The binder covered a mostly helical surface of NrdR, a transcriptional repressor from a Chloroflexota bacterium, where exposed hydrophobic side chains lay among charged ones.

Target sequence: MPCPRCGHPETRVLSLQLVQASLRRQRECVNCGYHFATSERIERAGLVVIKRDGRREEYSREKLVRGVRLACAKRPVSEDQIEAVVDAVEQEIFGLGQAEVPSRRIGEAVVRRLRELDEVAYVRFASVYRQFRDIDSLLDEIAELKEWKRRVQETQHQLPLALGDDGLVVEPKL

Starting minibinder, 78 residues: MSRMERLLEEYREFERRSRSREEVARMVPKFFFEFMRIFHEYLDEDDIELLEQALRLASRDYRRYGLDKRAEVLEFLI

The predicted pose of the binder on its target:
């Protein structure tokens, strides 16, 4: 690994840490002593995305990360959370074992994960992939999300006696 | 000129016309969903600001014509 400061080809690994499906290494140049970090991730190549108009495009993790980040613009969502969504989507789409995947399939995988992460980002994405016919249908989706969030919050605040909708004692949901 | 910029210009031209409440209620969703489609297709960071401009204009149109619940949807997305 060439040193970014002096270009010497050899570095020493000082530590190694698993961070979200990548290996982060702290390194020291053996020539100039400069400290830096590198990250190492399995590359996934050769997957083709079939766009809605029939165009074919090579899958790009960077493009997917940018799309999720854009959906989360000005939302309280960290870069780590964005990366986790993309990692989960990649695991799902590469787990299919197919050389080609419709872009709709990728979008739906993102939407399912955004629903748990941030409601605004979810609705931004869902507006394309759920084929809502009008703004009123989107109103209904937002109302359903707000009701779901209200029930989750009430369940969390009912300790120590958490009861399910059927009146049975249940553990609070995570 | 990007497709998002062209669509925003089309909205601004629609906004300048004499319009009824019914026409606004019918046409604004067509613009909204096309904005969202272009945004998801091209994933251009410059489109974030254009999308926000479009949603603010459309929200103001909805409020101008008494479609306040729809305006709230668009404001929720900003």

The structures and binding effects described here are a prediction model's best guesses, and none was measured.

## Trial 1: F32L

F32L gave a large predicted loss against the starting design and was dropped. On the binder's helix 2, F32 had rested against the target's I135 and L138. With leucine, no reliable complex was modelled, suggesting that a smaller hydrophobic group could not replace the ring.

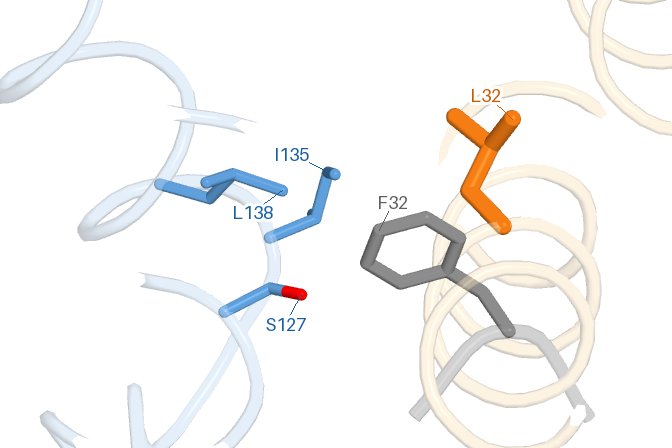
F32L beside target S127, I135 and L138, with the old side chain gray, the new one orange and target residues blue. These views use one predicted model apiece and draw its polar contacts as dashes; the text counts only contacts that most of the models share.

## Trial 2: F32K

Predicted binding was sharply reduced by F32K, which was also discarded. The binder again lacked a dependable placement. Lysine removed the ring and would have brought a charge to the target's greasy I135 and L138, probably a poor match.

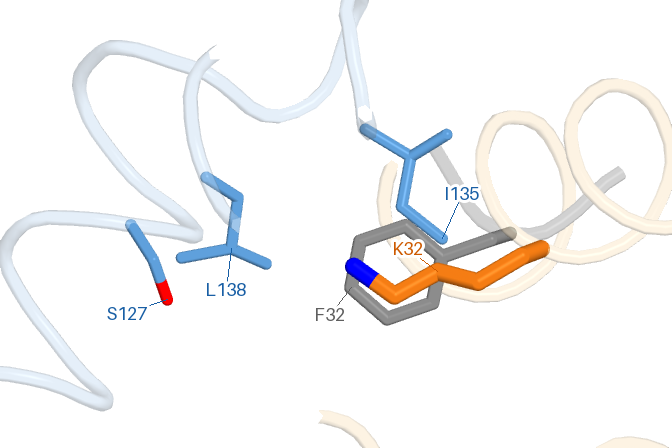
F32K with target S127, I135 and L138.

## Trial 3: L77I

With L77I, predicted binding was about unchanged, so the starting design remained the current lead. This helix 4 residue still touched the target's V123 and kept its backbone hydrogen bond to R124. It stopped packing against R124, apparently at little cost.

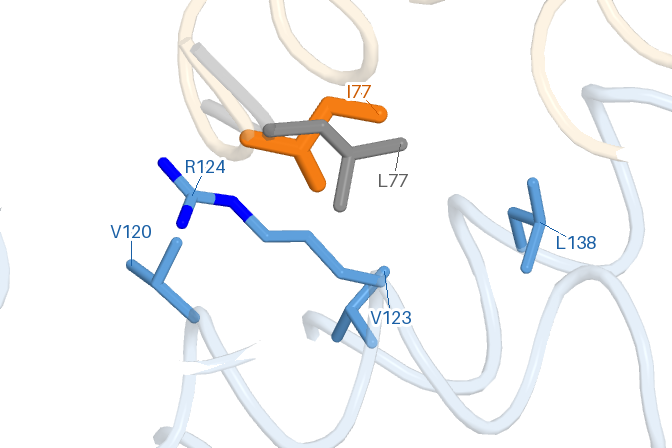
L77I with target V120, V123, R124 and L138.

## Trial 4: R37L

R37L made no real difference to predicted affinity and was not kept. From helix 2, the arginine had only grazed the target's V128, and leucine merely brushed target V128 and R52. Binder F76 also picked up target K146. Position 37 seemed too peripheral to matter much.

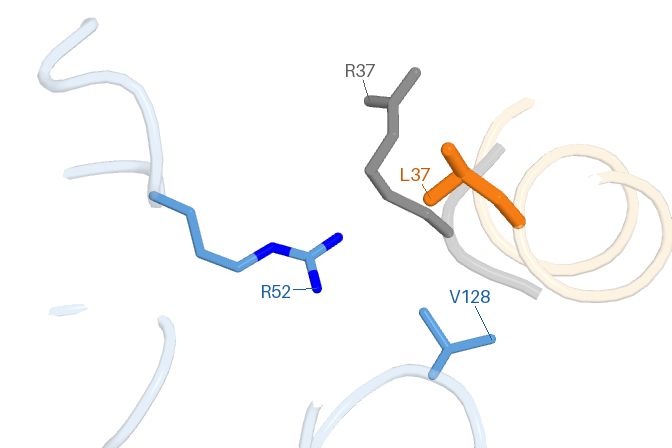
R37L with target R52 and V128.

## Trial 5: F33E + R70I

F33E + R70I was expected to reduce affinity greatly and was rejected. F33, on helix 2, had lain along target F132 through I135. R70, on helix 4, had touched target I135 and formed a salt bridge with D136. The variant had no trustworthy docking, and either the lost ring or the lost charge pair could have been responsible.

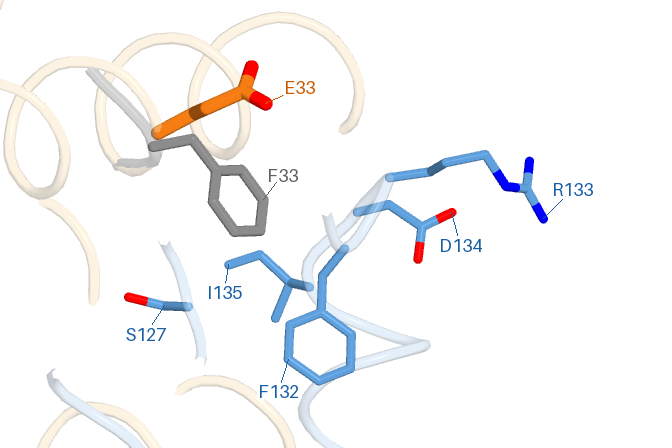
F33E with target S127 and F132 through I135, the variant laid onto the earlier design's pose.

## Trial 6: F39Y + E45P

A large predicted gain came with F39Y + E45P, which became the current lead. On helix 2, tyrosine preserved the packing against target L70 and added a hydrogen bond to that residue's backbone. Proline barely reached L70, which E45 had leaned on, but it sat at the start of helix 3, where proline's rigidity is often well accommodated.

Elsewhere, binder H40 gained target A71 and binder Y62 gained target I135, while binder L43 and I48 lost target G67 and L70, respectively. Neither swap was tested alone, so the credit belonged to the pair.

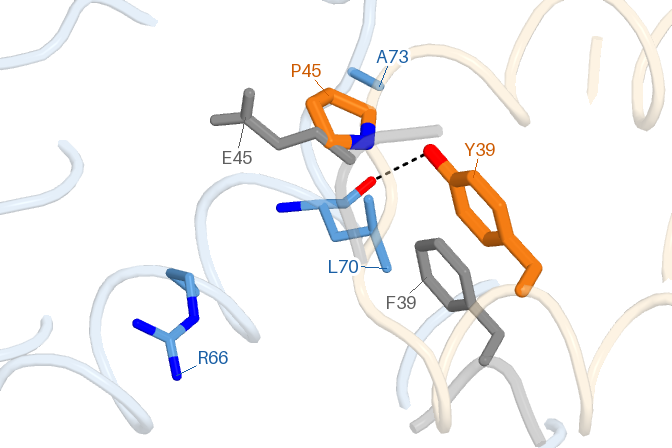
F39Y + E45P with target R66, L70 and A73.

## Trial 7: M36L

M36L produced a large predicted loss against the current lead and was set aside. The helix 2 methionine had pressed against target R124, whereas leucine only skimmed target S127 and V128. A flexible, unbranched chain probably reached the arginine in a way the branched one could not.

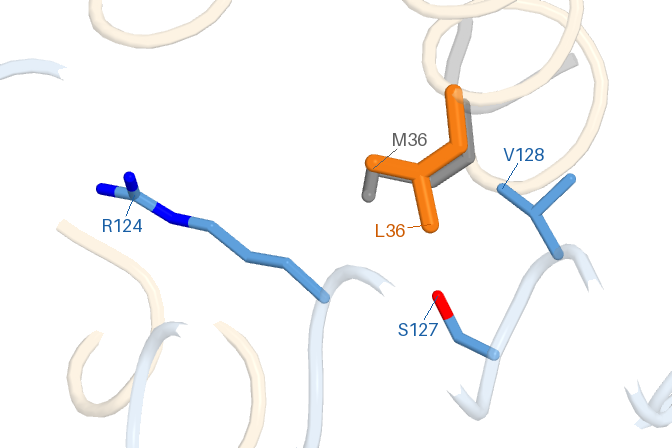
M36L with target R124, S127 and V128.

## Trial 8: H40A

Predicted binding fell steeply with H40A, leaving the current lead in place. The helix 2 histidine had contacted target A71, F125 and V128 and hydrogen-bonded to the backbone of R124. Alanine retained only V128, and binder F33 and Y62 lost target L138 and I135, respectively. A methyl group likely left this space underfilled.

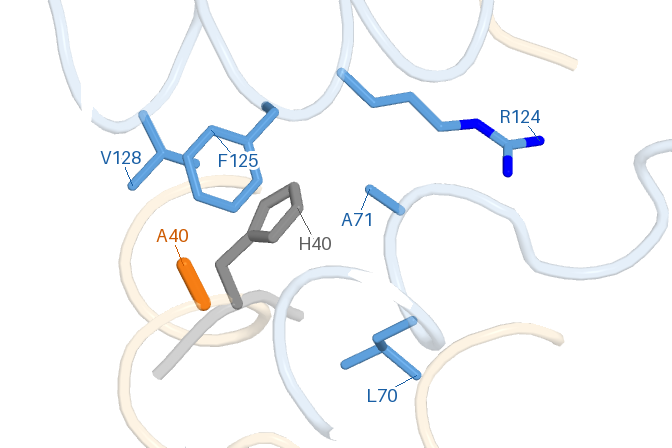
H40A with target L70, A71, R124, F125 and V128.

## Trial 9: F76Q

F76Q was expected to reduce affinity severely and went no further. From helix 4, F76 had spanned the target's E119, V120, V123 and I142. Glutamine yielded no credible complex, presumably because a slimmer, polar side chain could not cover that largely nonpolar patch.

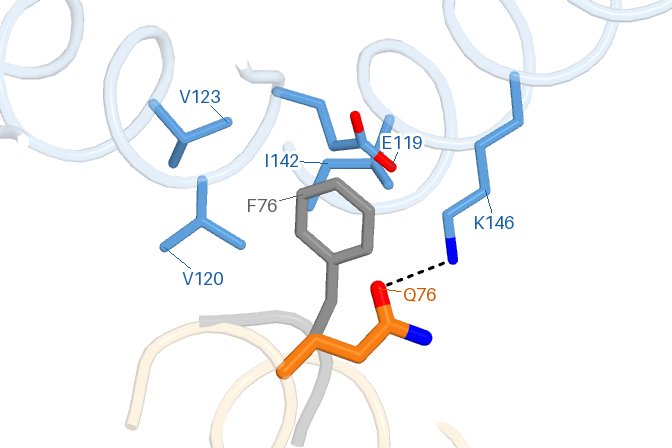
F76Q with target E119, V120, V123, I142 and K146.

## Trial 10: E49V

E49V brought a predicted loss, clear though not large, and was not adopted. In the current lead, this helix 3 glutamate formed a salt bridge with target K74. Valine made no lasting target contact, and binder H40 lost target A71. The charge pair therefore appeared useful.

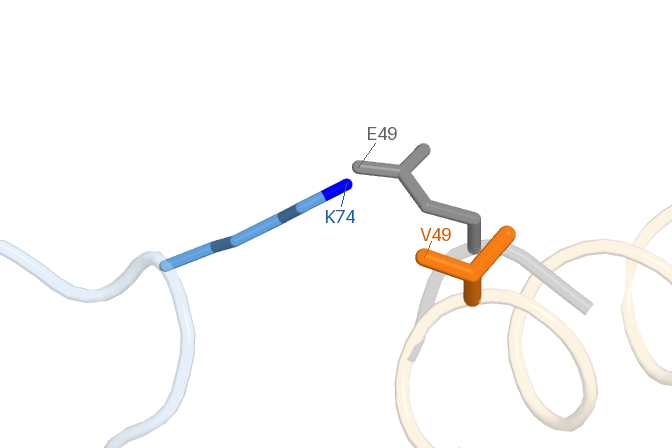
E49V with target K74.

## Trial 11: L43W + D44N

Predicted binding stayed about level with L43W + D44N, and neither swap was carried forward. Both lay in the loop between binder helices 2 and 3. Tryptophan kept leucine's contact with target L70 and added R66, while asparagine lost aspartate's faint touch on L70. The loop may have been tolerant, or the two effects may have cancelled.

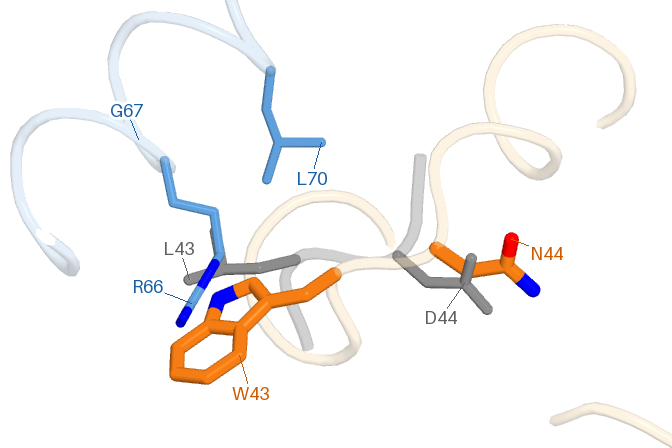
L43W + D44N with target R66, G67 and L70.

## Trial 12: F32Y

For F32Y the result was a large predicted loss, so phenylalanine stayed. Tyrosine still met target I135 and L138 and even added packing and a hydrogen bond with S127, although binder H40 lost target A71. These contacts did not readily explain the drop. Together with the leucine and lysine results, it suggested a site particular about both shape and polarity.

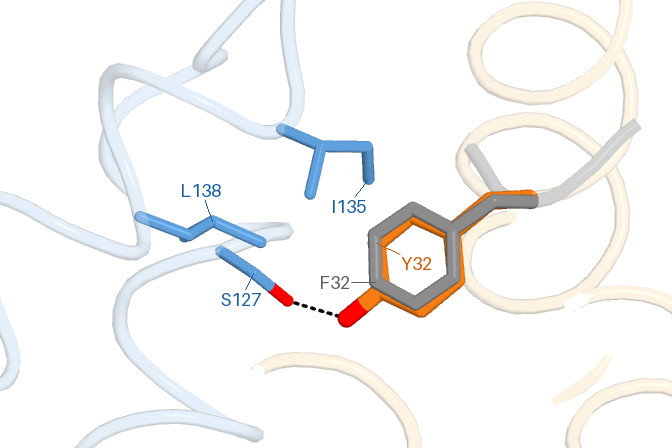
F32Y with target S127, I135 and L138.

## Trial 13: F76L

F76L left predicted binding much reduced and was discarded. Leucine made only glancing contact with target E119, V120 and I142 and no longer packed against V123. Binder M36 and H40 gained contacts, while F33, Y62 and K69 each lost one. As with glutamine, the broad ring seemed to be what was missing.

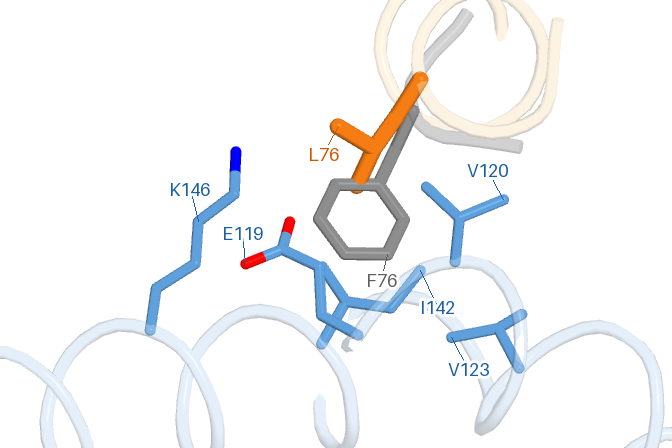
F76L with target E119, V120, V123, I142 and K146.

## Trial 14: F33I + E52G

The pair F33I + E52G gave a heavy predicted loss and was dropped. F33 had covered target F132 through I135 plus L138, and E52, on helix 3, had packed and paired with target K74. No convincing bound arrangement remained. Lost ring packing, the broken salt bridge or glycine loosening the helix could each have contributed.

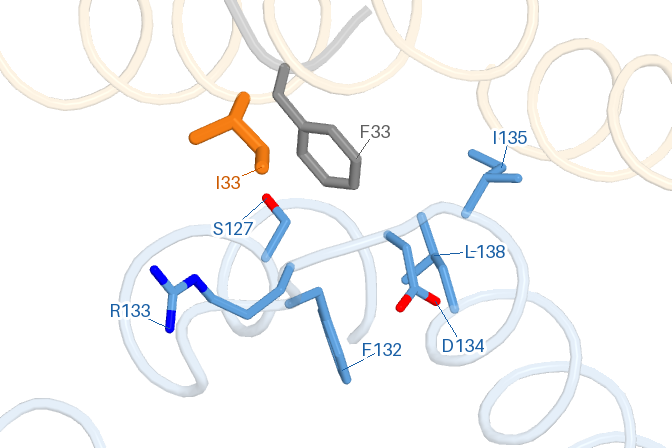
F33I with target S127, F132 through I135, and L138.

## Trial 15: E49R + L77H

E49R + L77H was expected to weaken binding drastically, and the current lead stood. The model could not place this variant with confidence. Arginine replaced the partner of target K74 with a like charge, while histidine put a polar ring where leucine had met target V123 and R124. Their separate effects were unresolved.

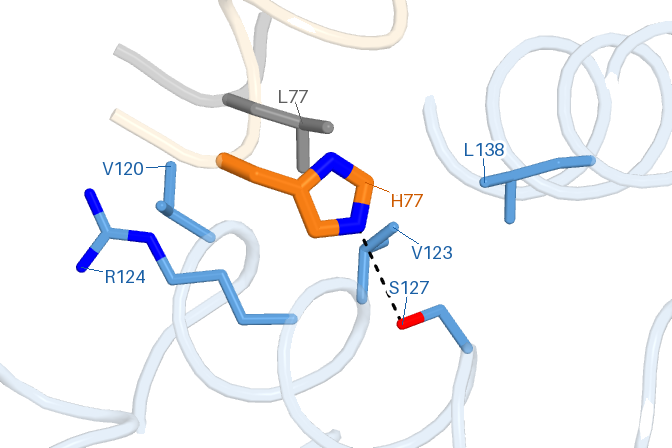
L77H with target V120, V123, R124, S127 and L138.

## Trial 16: H40F

With H40F, predicted binding was greatly improved, and the variant became the current lead. Phenylalanine kept the contacts with target A71, F125 and V128 and traded the hydrogen bond to R124's backbone for packing against that residue. Read alongside H40A, this suggested that filling the space with a ring mattered more than the hydrogen bond.

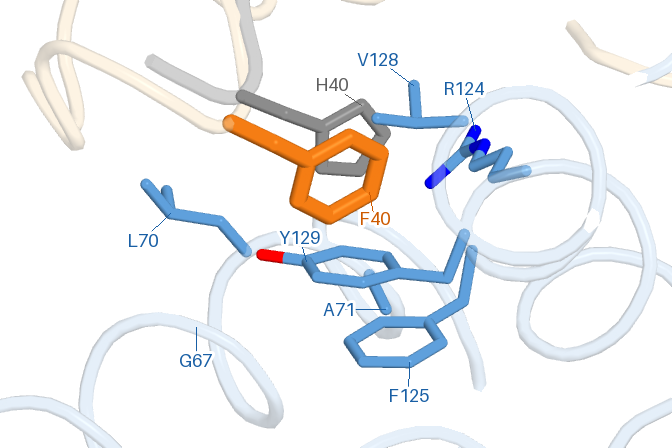
H40F with target G67, L70, A71, R124, F125, V128 and Y129.

## What the predictions favored

The best design carried F39Y + E45P + H40F, with a confidently modelled interface and a large predicted gain over the start.

Final sequence: MSRMERLLEEYREFERRSRSREEVARMVPKFFFEFMRIYFEYLDPDDIELLEQALRLASRDYRRYGLDKRAEVLEFLI

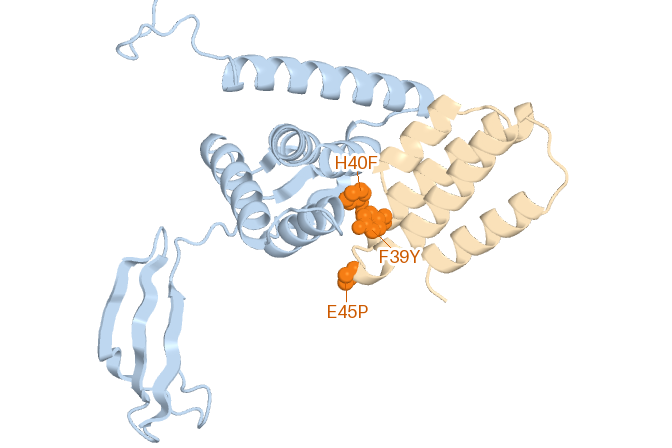
The whole final complex, target pale blue and binder pale orange, with side chains that differ from the start as orange spheres.

The predictions favored phenylalanine at three binder positions: 32 against target I135 and L138, 40 among target A71, R124, F125 and V128, and 76 over target V120, V123 and I142. They also preferred methionine at 36 beside target R124 and glutamate at 49 opposite target K74. Y39, hydrogen-bonded to target L70's backbone, and P45 were favored as a pair.

Binder F33, E52 and R70 looked worth keeping, though they were only changed in double swaps. Position 77 accepted leucine or isoleucine, and there appeared to be latitude at 37, 43 and 44.

The changes to avoid, by these predictions, were shrinking the rings at 32, 40 and 76, adding polarity at 32 or 76, putting branched leucine at 36, and removing the negative charge at 49.